User: The target is a GTA-gp10 family protein from Alicyclobacillus: MPVSDVRVKPIPITLEKERTLKYDLNAFAELEERFGTVQQAFDELQKQKLKAVRAIVWAGLIHEDPKLTERQVGSMLSFADLTGILPAVTEAITAALPKASEDATEKNS

The starting design is an 84-residue minibinder: SSLKDVLKVLLYNDDMSNEEHEEIVNGLKKHGYSPEEIKLIQLMADYMKELTEKERKEFVKEQKKERPHLKEALDEIFEILKNQ

In silico complex, binder last:
């Protein structure tokens, strides 16, 4: 049966090998367990906190490699990898998050 | 405030509120850093906290070659962490 899939698309990245980032329900459950809320994970990412960056990258990799540990991800990521991967991480998380309502709405109409 | 003062707050405040973070970003902007540079400075600072002094010295040396425009920030971070 053909699959017409509108789910979150994996974002390709290059680390020690070609991998993809995807924030599915399992990834978000891990982020909630670590940070309390997914929004808190995003706030910590924006502050460039290294431990948060590593945990967030790990959560995005486990869909493709569920045995991967956060410690292993920390060992895989050089500083250069961190700087090169962050735009893709931000894109993948942002695409997977529900858009907050616009409470400061411009009330246009 | 001086670049050193801004970077001290960044390095010593592990539980930074969003408001405190905005103040740091604004302080770095006043010292001439772009938004992209500010993100990198923050990442470098947090990365260097986890290194030994020997590792920091090598990291700073490498980063200065790749990013000479961040030389002053790297030197200040190194000195702040060294003096702890």
């Amino acid at each position: 049966m053909p699959v017409s899939d509108v789910r979150v698309k994996p974002i390709p990245i290059t680390l020690e090998k070609e991998r993809t980032l995807k924030y599915d329900l399992n990834a978000f459950a891990e982020l909630e367990e670590r940070f309390g809320t997914v929004q808190q994970a995003f706030d910590e990412l924006q502050k460039q906190k290294l431990k948060a960056v590593r945990a967030i990258v790990w959560a995005g990799l486990i869909h493709e490699d569920p045995k991967l540990t956060e410690r292993q991800v920390g060992s895989m990521l050089s500083f250069a990898d961190l700087t090169g991967i962050l735009p893709a991480v931000t894109e993948a998380i942002t695409a997977a998050l529900p858009k907050a309502s616009e409470d400061a709405t411009e009330k246009n109409s | 405030s001086s670049l050193k003062d801004v970077l001290k707050v960044l390095l010593y405040n592990d539980d930074m509120s969003n408001e405190e973070h905005e103040e740091i970003v604004n302080g770095l902007k006043k010292h001439g850093y772009s938004p992209e540079e500010i993100k990198l400075i923050q990442l470098m600072a947090d990365y260097m906290k986890e290194l030994t002094e020997k590792e920091r010295k090598e990291f700073v040396k490498e980063q200065k070659k790749e990013r000479p425009h961040l030389k002053e920030a790297l030197d200040e971070i190194f000195e702040i962490l060294k003096n702890q």

Where do they meet?

Advisor: At two target patches, one running from Lys47 through Gln48 and Lys49 to Leu50, the other around Phe79 and Thr83. The binder's third helix spans both, with its second helix beside Lys47 and its fourth beside Phe79. All structures and outcomes here are computed by a predictive model, not measured. Each trial is compared with the best design so far, called the reference.

User: Binder Met16, in a loop, hydrogen-bonds to target Lys47 through its backbone. Would changing methionine 16 to isoleucine improve our hit?

Advisor: No, it is predicted to be a lateral change, so the starting design remains the reference. Ile16 keeps the bond, probably because a backbone interaction depends little on the side chain.

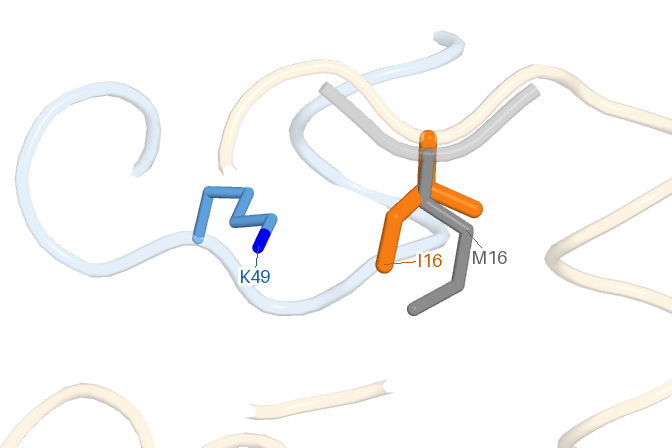
Binder methionine 16 to isoleucine near target Lys49, with the old side chain gray, the new one orange and the target blue. The close-ups each come from a single predicted structure, whose polar contacts are dashed; some don't hold up in repeat predictions, and the text doesn't count them.

User: Binder Lys39 and Gln42, in the third helix, touch target Gln48, and Gln63, in the fourth, touches target Phe79. What are lysine 39 to histidine, glutamine 42 to glycine and glutamine 63 to asparagine together likely to do to binding?

Advisor: Likely diminish it greatly. The model finds no reliable placement for this binder. Glycine may loosen the helix and shorter side chains may lose reach, but their effects cannot be separated.

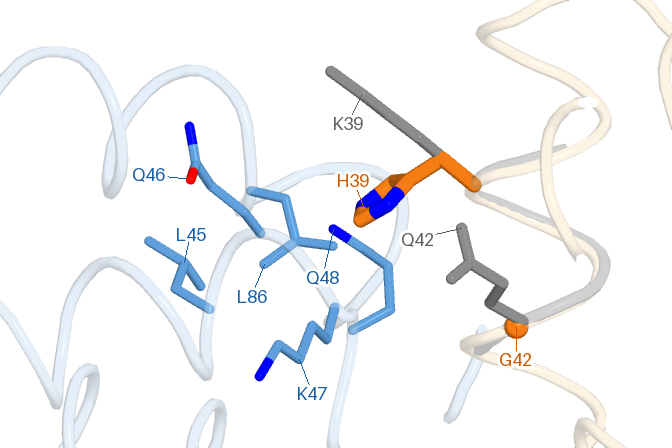
Binder lysine 39 to histidine and glutamine 42 to glycine, overlaid on the reference pose near target Lys47 and Gln48.

User: Binder Ser17, in a loop, grazes target Lys47, while Leu43 in the third helix and Phe59 in the fourth rest against target Phe79. Should I prioritize serine 17 to tyrosine with leucine 43 to tyrosine and phenylalanine 59 to proline?

Advisor: No, deprioritize it; predicted binding falls sharply, leaving the contacts uncertain. Tyrosine may crowd the interface, and proline may disrupt the fourth helix.

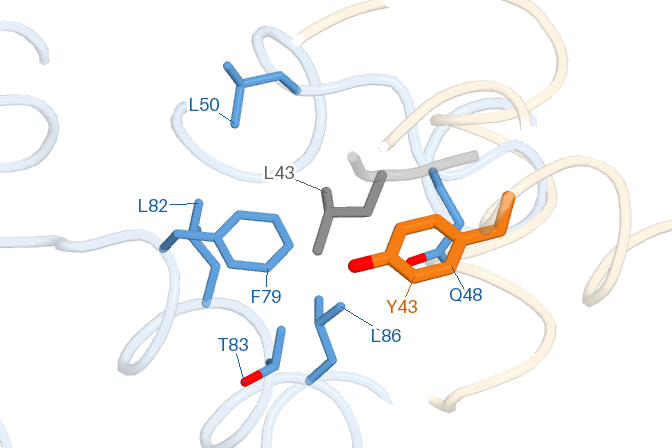
Binder leucine 43 to tyrosine, overlaid on the reference pose near target Gln48, Phe79 and Leu82.

User: Would binding be better or worse after leucine 43 to phenylalanine alone, at that same contact with target Phe79?

Advisor: Much worse, the prediction says, with no dependable bound arrangement. Phenylalanine is still hydrophobic, so the trouble is probably shape: a broad, rigid ring may not fit where branched leucine does.

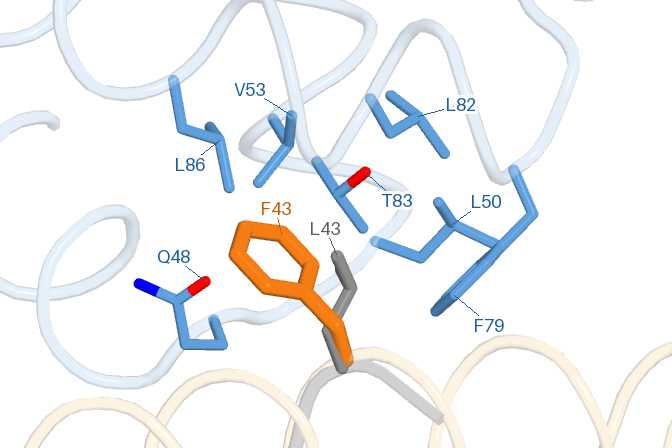
Binder leucine 43 to phenylalanine, overlaid on the reference pose near target Leu50, Phe79 and Leu86.

User: In the binder's second helix, Asn18 hydrogen-bonds to target Lys47 and His21 leans on it. Would asparagine 18 to aspartate and histidine 21 to serine, plus phenylalanine 59 to isoleucine beside target Phe79, improve our hit?

Advisor: No, a large predicted setback, and the binder's position is unresolved. Aspartate might seem suited to a lysine, but target Asp43 lies nearby and could repel it. The other replacements also shrink side chains that make contact.

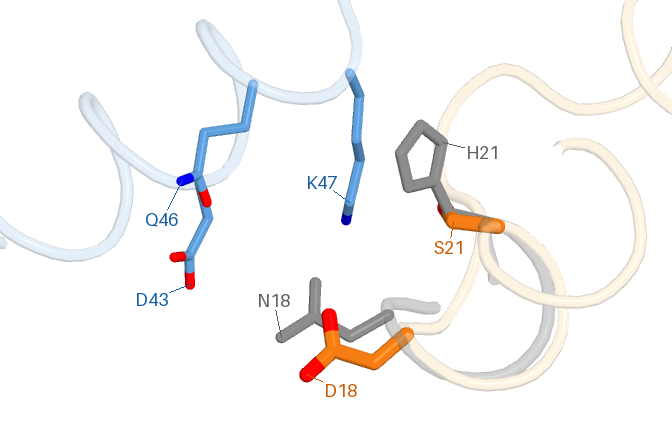
Binder asparagine 18 to aspartate and histidine 21 to serine, overlaid on the reference pose near target Asp43, Gln46 and Lys47.

User: Binder Arg67, in a loop, brushes target Phe79 and Thr83. What is arginine 67 to serine likely to do alongside asparagine 18 to serine, leucine 43 to glutamine and phenylalanine 59 to valine, at the contacts with target Lys47 and Phe79?

Advisor: It is expected to diminish binding severely, and no clear complex emerges. Polar glutamine and small valine plausibly cover target Phe79 poorly, though no single replacement can be blamed.

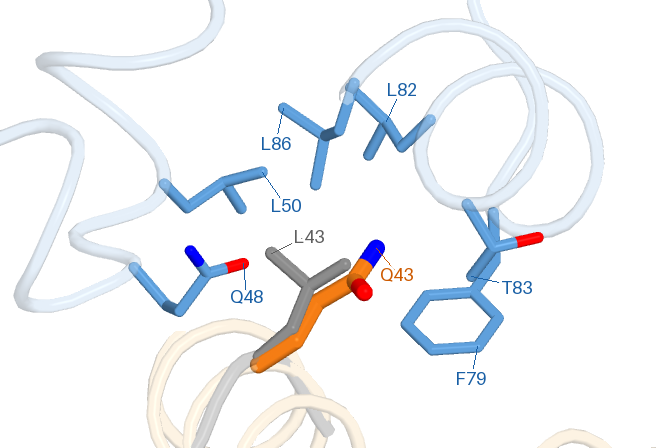
Binder leucine 43 to glutamine, overlaid on the reference pose near target Phe79, Leu82 and Leu86.

User: Binder Leu43, Met44 and Phe59 all meet target Phe79. Should I prioritize leucine 43 to methionine with methionine 44 to alanine and phenylalanine 59 to glutamate?

Advisor: No, computed binding drops steeply, without a trustworthy pose. Removing hydrophobic bulk while putting a charge beside the target's ring probably spoils its nonpolar surroundings.

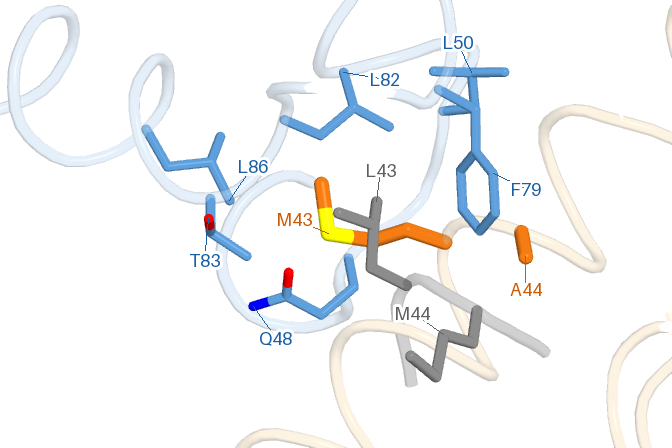
Binder leucine 43 to methionine and methionine 44 to alanine near target Phe79, Leu82 and Thr83.

User: Binder His21 touches target Lys47, and binder Gln42 touches target Gln48. Binder Asp46, in the third helix, lies against target Lys49 and Leu50, hydrogen-bonding to the latter's backbone, while Glu58, in the fourth, has no lasting contact. Would binding be better or worse after histidine 21 to phenylalanine, glutamine 42 to alanine, aspartate 46 to serine and glutamate 58 to lysine?

Advisor: Better, as modelled, and all four enter the reference. Phe21 and Ala42 keep their partners, Ser46 keeps only the hydrogen bond, and Lys58 still has no steady partner. Binder Leu43 gains target Thr83, while binder Lys39 eases off target Gln48. Serine may supply the bond without burying a charge, and alanine favors helices, but the credit belongs to the set.

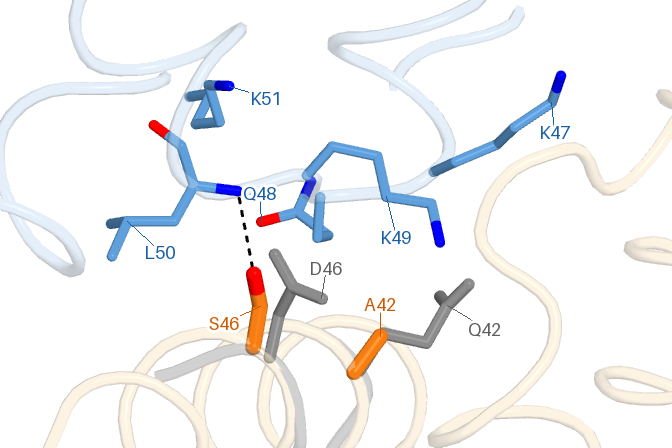
Binder aspartate 46 to serine and glutamine 42 to alanine near target Gln48, Lys49 and Leu50.

User: Binder Tyr47, in the third helix, now sits against target Phe79 and Leu82. Would changing tyrosine 47 to tryptophan improve our hit?

Advisor: Yes, a predicted improvement, and it becomes the reference. Trp47 reaches target Leu50, Ser78, Phe79 and Leu82, so the larger ring seems to bridge the two patches. Binder Ser46 shifts its hydrogen bond to the backbone of target Gln48, and binder Leu43 leaves target Thr83.

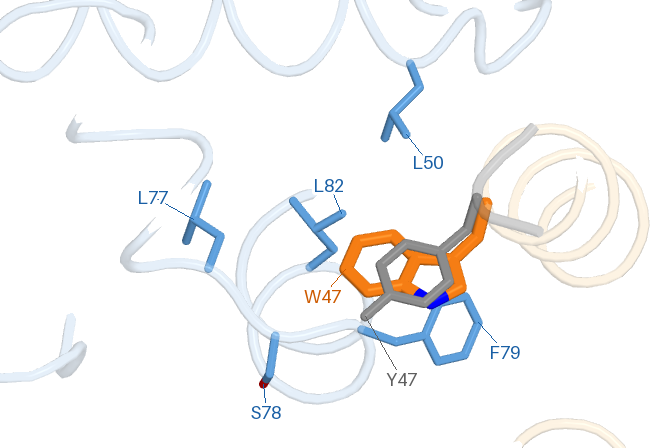
Binder tyrosine 47 to tryptophan near target Leu50, Ser78, Phe79 and Leu82.

User: Binder Glu50, a helical turn further on, just skims target Leu50. What is glutamate 50 to valine likely to do to binding?

Advisor: The model expects it to diminish binding greatly and cannot place the binder with confidence. Valine looks a reasonable neighbor for leucine, so the contacts do not explain this.

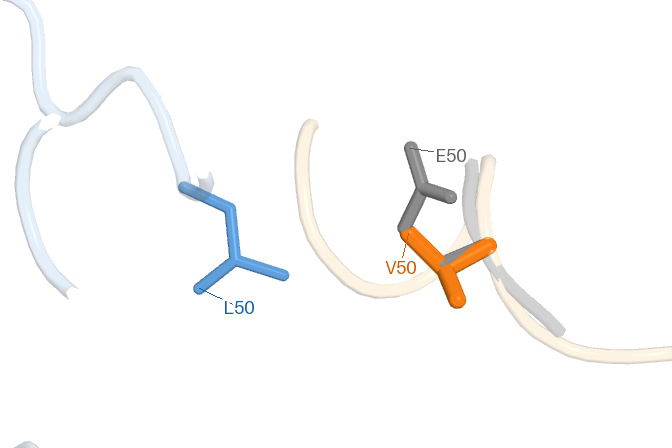
Binder glutamate 50 to valine, overlaid on the reference pose near target Leu50.

User: Binder Asn18 now hydrogen-bonds to target Asp43 and Lys47, and binder Phe21 meets target Gln46 and Lys47. Binder Lys39 grazes target Gln48, while binder Leu43 nestles among target Gln48, Phe79, Leu82 and Leu86. Should I prioritize asparagine 18 to aspartate with phenylalanine 21 to leucine, lysine 39 to aspartate and leucine 43 to tyrosine?

Advisor: No, deprioritize it; predicted binding falls a long way, with no settled pose. Repulsion from target Asp43 and crowding by the tyrosine are both plausible.

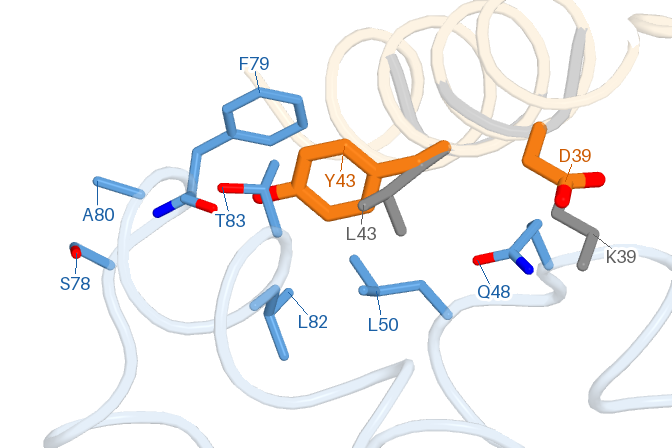
Binder leucine 43 to tyrosine and lysine 39 to aspartate, overlaid on the reference pose near target Gln48, Phe79 and Thr83.

User: Binder Ala42 touches target Gln48. Would binding be better or worse after alanine 42 to leucine, with leucine 43 to methionine and phenylalanine 59 to valine around target Phe79?

Advisor: Far worse, by prediction, and the new contacts cannot be read reliably. All three positions stay nonpolar, which suggests that size and shape matter as well as hydrophobicity.

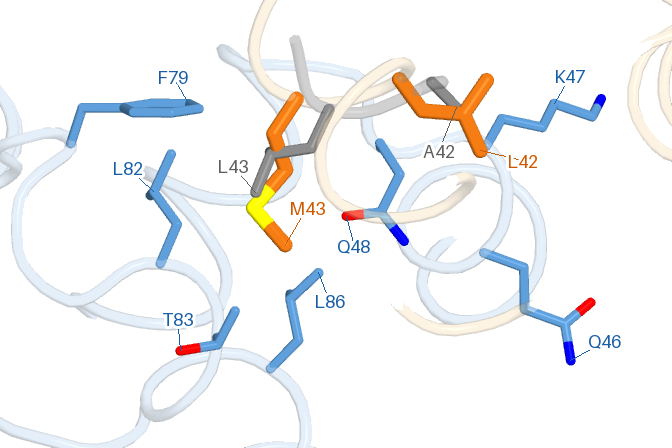
Binder leucine 43 to methionine and alanine 42 to leucine near target Gln48, Phe79 and Leu86.

User: Would phenylalanine 59 to isoleucine alone, where the binder's fourth helix meets target Phe79, improve our hit?

Advisor: No, a major computed setback. Ile59 has no steady hold on the target, and binder Leu40 slips from target Phe79 to Thr83. Isoleucine probably lacks the reach and flat face that let the two rings meet.

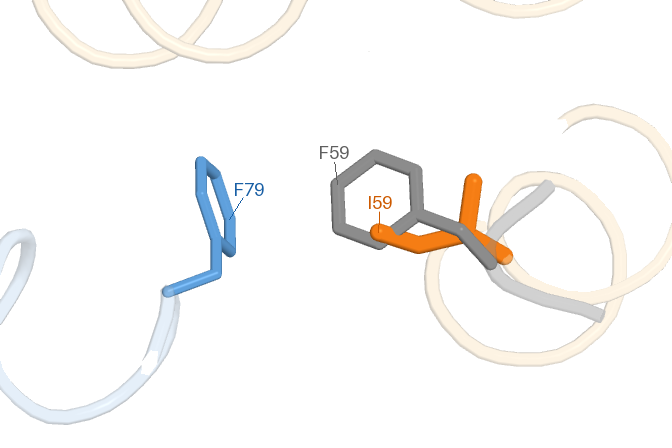
Binder phenylalanine 59 to isoleucine near target Phe79.

User: Binder Val9, in the first helix, has no regular target contact. What is valine 9 to proline likely to do together with methionine 16 to isoleucine, at the backbone bond to target Lys47, and glutamate 50 to valine, at the edge of target Leu50?

Advisor: It is predicted to enhance binding, and all three pass into the reference. Val50 now rests on target Leu50, Ile16 keeps its bond, and Pro9 makes no steady contact. The added nonpolar contact may help, yet that valine alone does much worse, and the isoleucine alone is neutral in the starting design. Proline might adjust the fold, but the contacts do not reveal why the combination works.

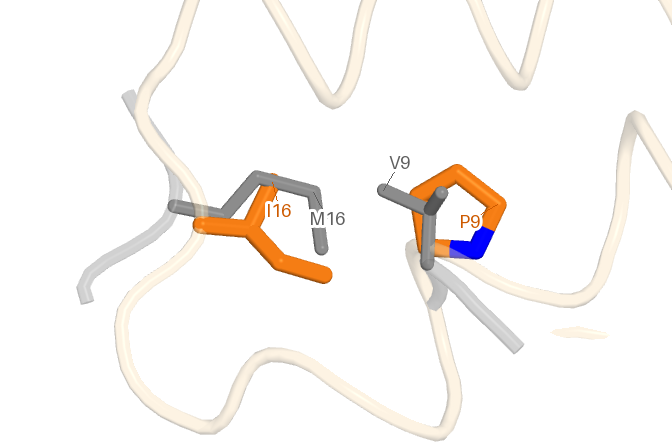
Binder methionine 16 to isoleucine and valine 9 to proline, with no target residue near enough to draw.

User: With binder Val50 against target Leu50, should I prioritize valine 50 to phenylalanine?

Advisor: No, modelled binding falls. Phe50 still meets that leucine but gains no partner, and binder Asn18 no longer sits snugly against target Asp43. The extra bulk may nudge the binder out of position.

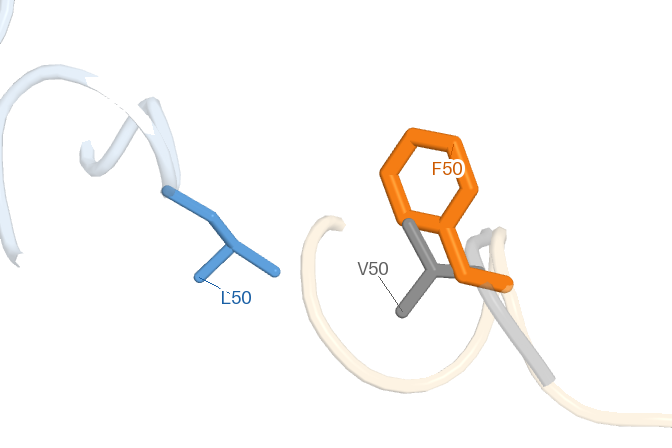
Binder valine 50 to phenylalanine near target Leu50.

User: Binder Trp47 spans target Leu50, Ser78, Phe79 and Leu82. Would binding be better or worse after tryptophan 47 to methionine?

Advisor: Worse, according to the prediction. The binder adopts a different pose, with Met47 against target Phe42, Thr90, Ile93 and Thr94. A broad ring probably helps fix the original arrangement in a way that a flexible chain cannot.

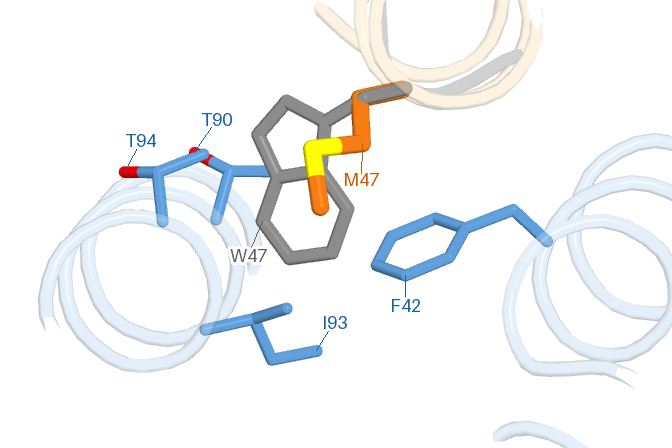
Binder tryptophan 47 to methionine, with the reference binder overlaid on the new pose near target Phe42, Thr90, Ile93 and Thr94.

User: Which design is best overall?

Advisor: The current reference, carrying Pro9, Ile16, Phe21, Ala42, Ser46, Trp47, Val50 and Lys58: SSLKDVLKPLLYNDDISNEEFEEIVNGLKKHGYSPEEIKLIALMASWMKVLTEKERKKFVKEQKKERPHLKEALDEIFEILKNQ

It is predicted to bind far better than the start, with a confidently modelled interface.

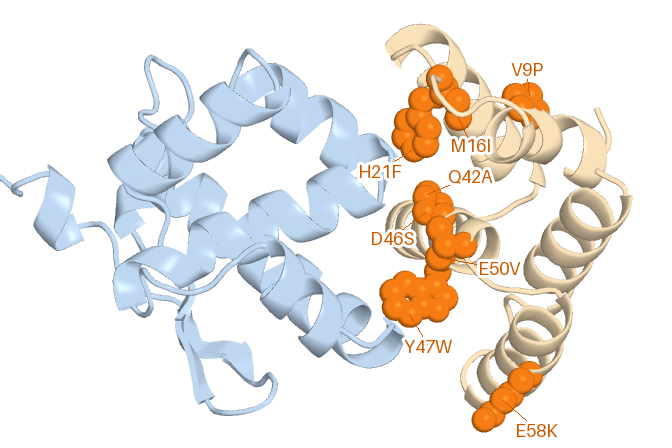
The whole final complex, with the target pale blue, the binder pale orange and side chains that differ from the start as orange spheres.

User: What does this target want from a binder?

Advisor: The predictions favor a closely fitted hydrophobic cluster around target Phe79. On the binder, that means branched leucine at 43, a broad tryptophan at 47 reaching across to target Leu50, and an aromatic ring at 59, supported by Leu40, Met44 and Gln63.

Along target Asp43 to Lys49, they favor uncharged hydrogen-bonding side chains at binder 18 and 46, backbone bonds from binder Asp14 and Ile16, and nonpolar contact from binder Phe21 and Ala42, though the evidence here comes mostly from combined replacements. Valine at binder 50 is favored only in the company of Pro9 and Ile16.

They argue against a ring at binder 43 or 50 and against giving up the rings at 47 and 59. More tentatively, they disfavor aspartate facing target Asp43, polar replacements in the hydrophobic cluster, and glycine or proline within the helices that touch the target.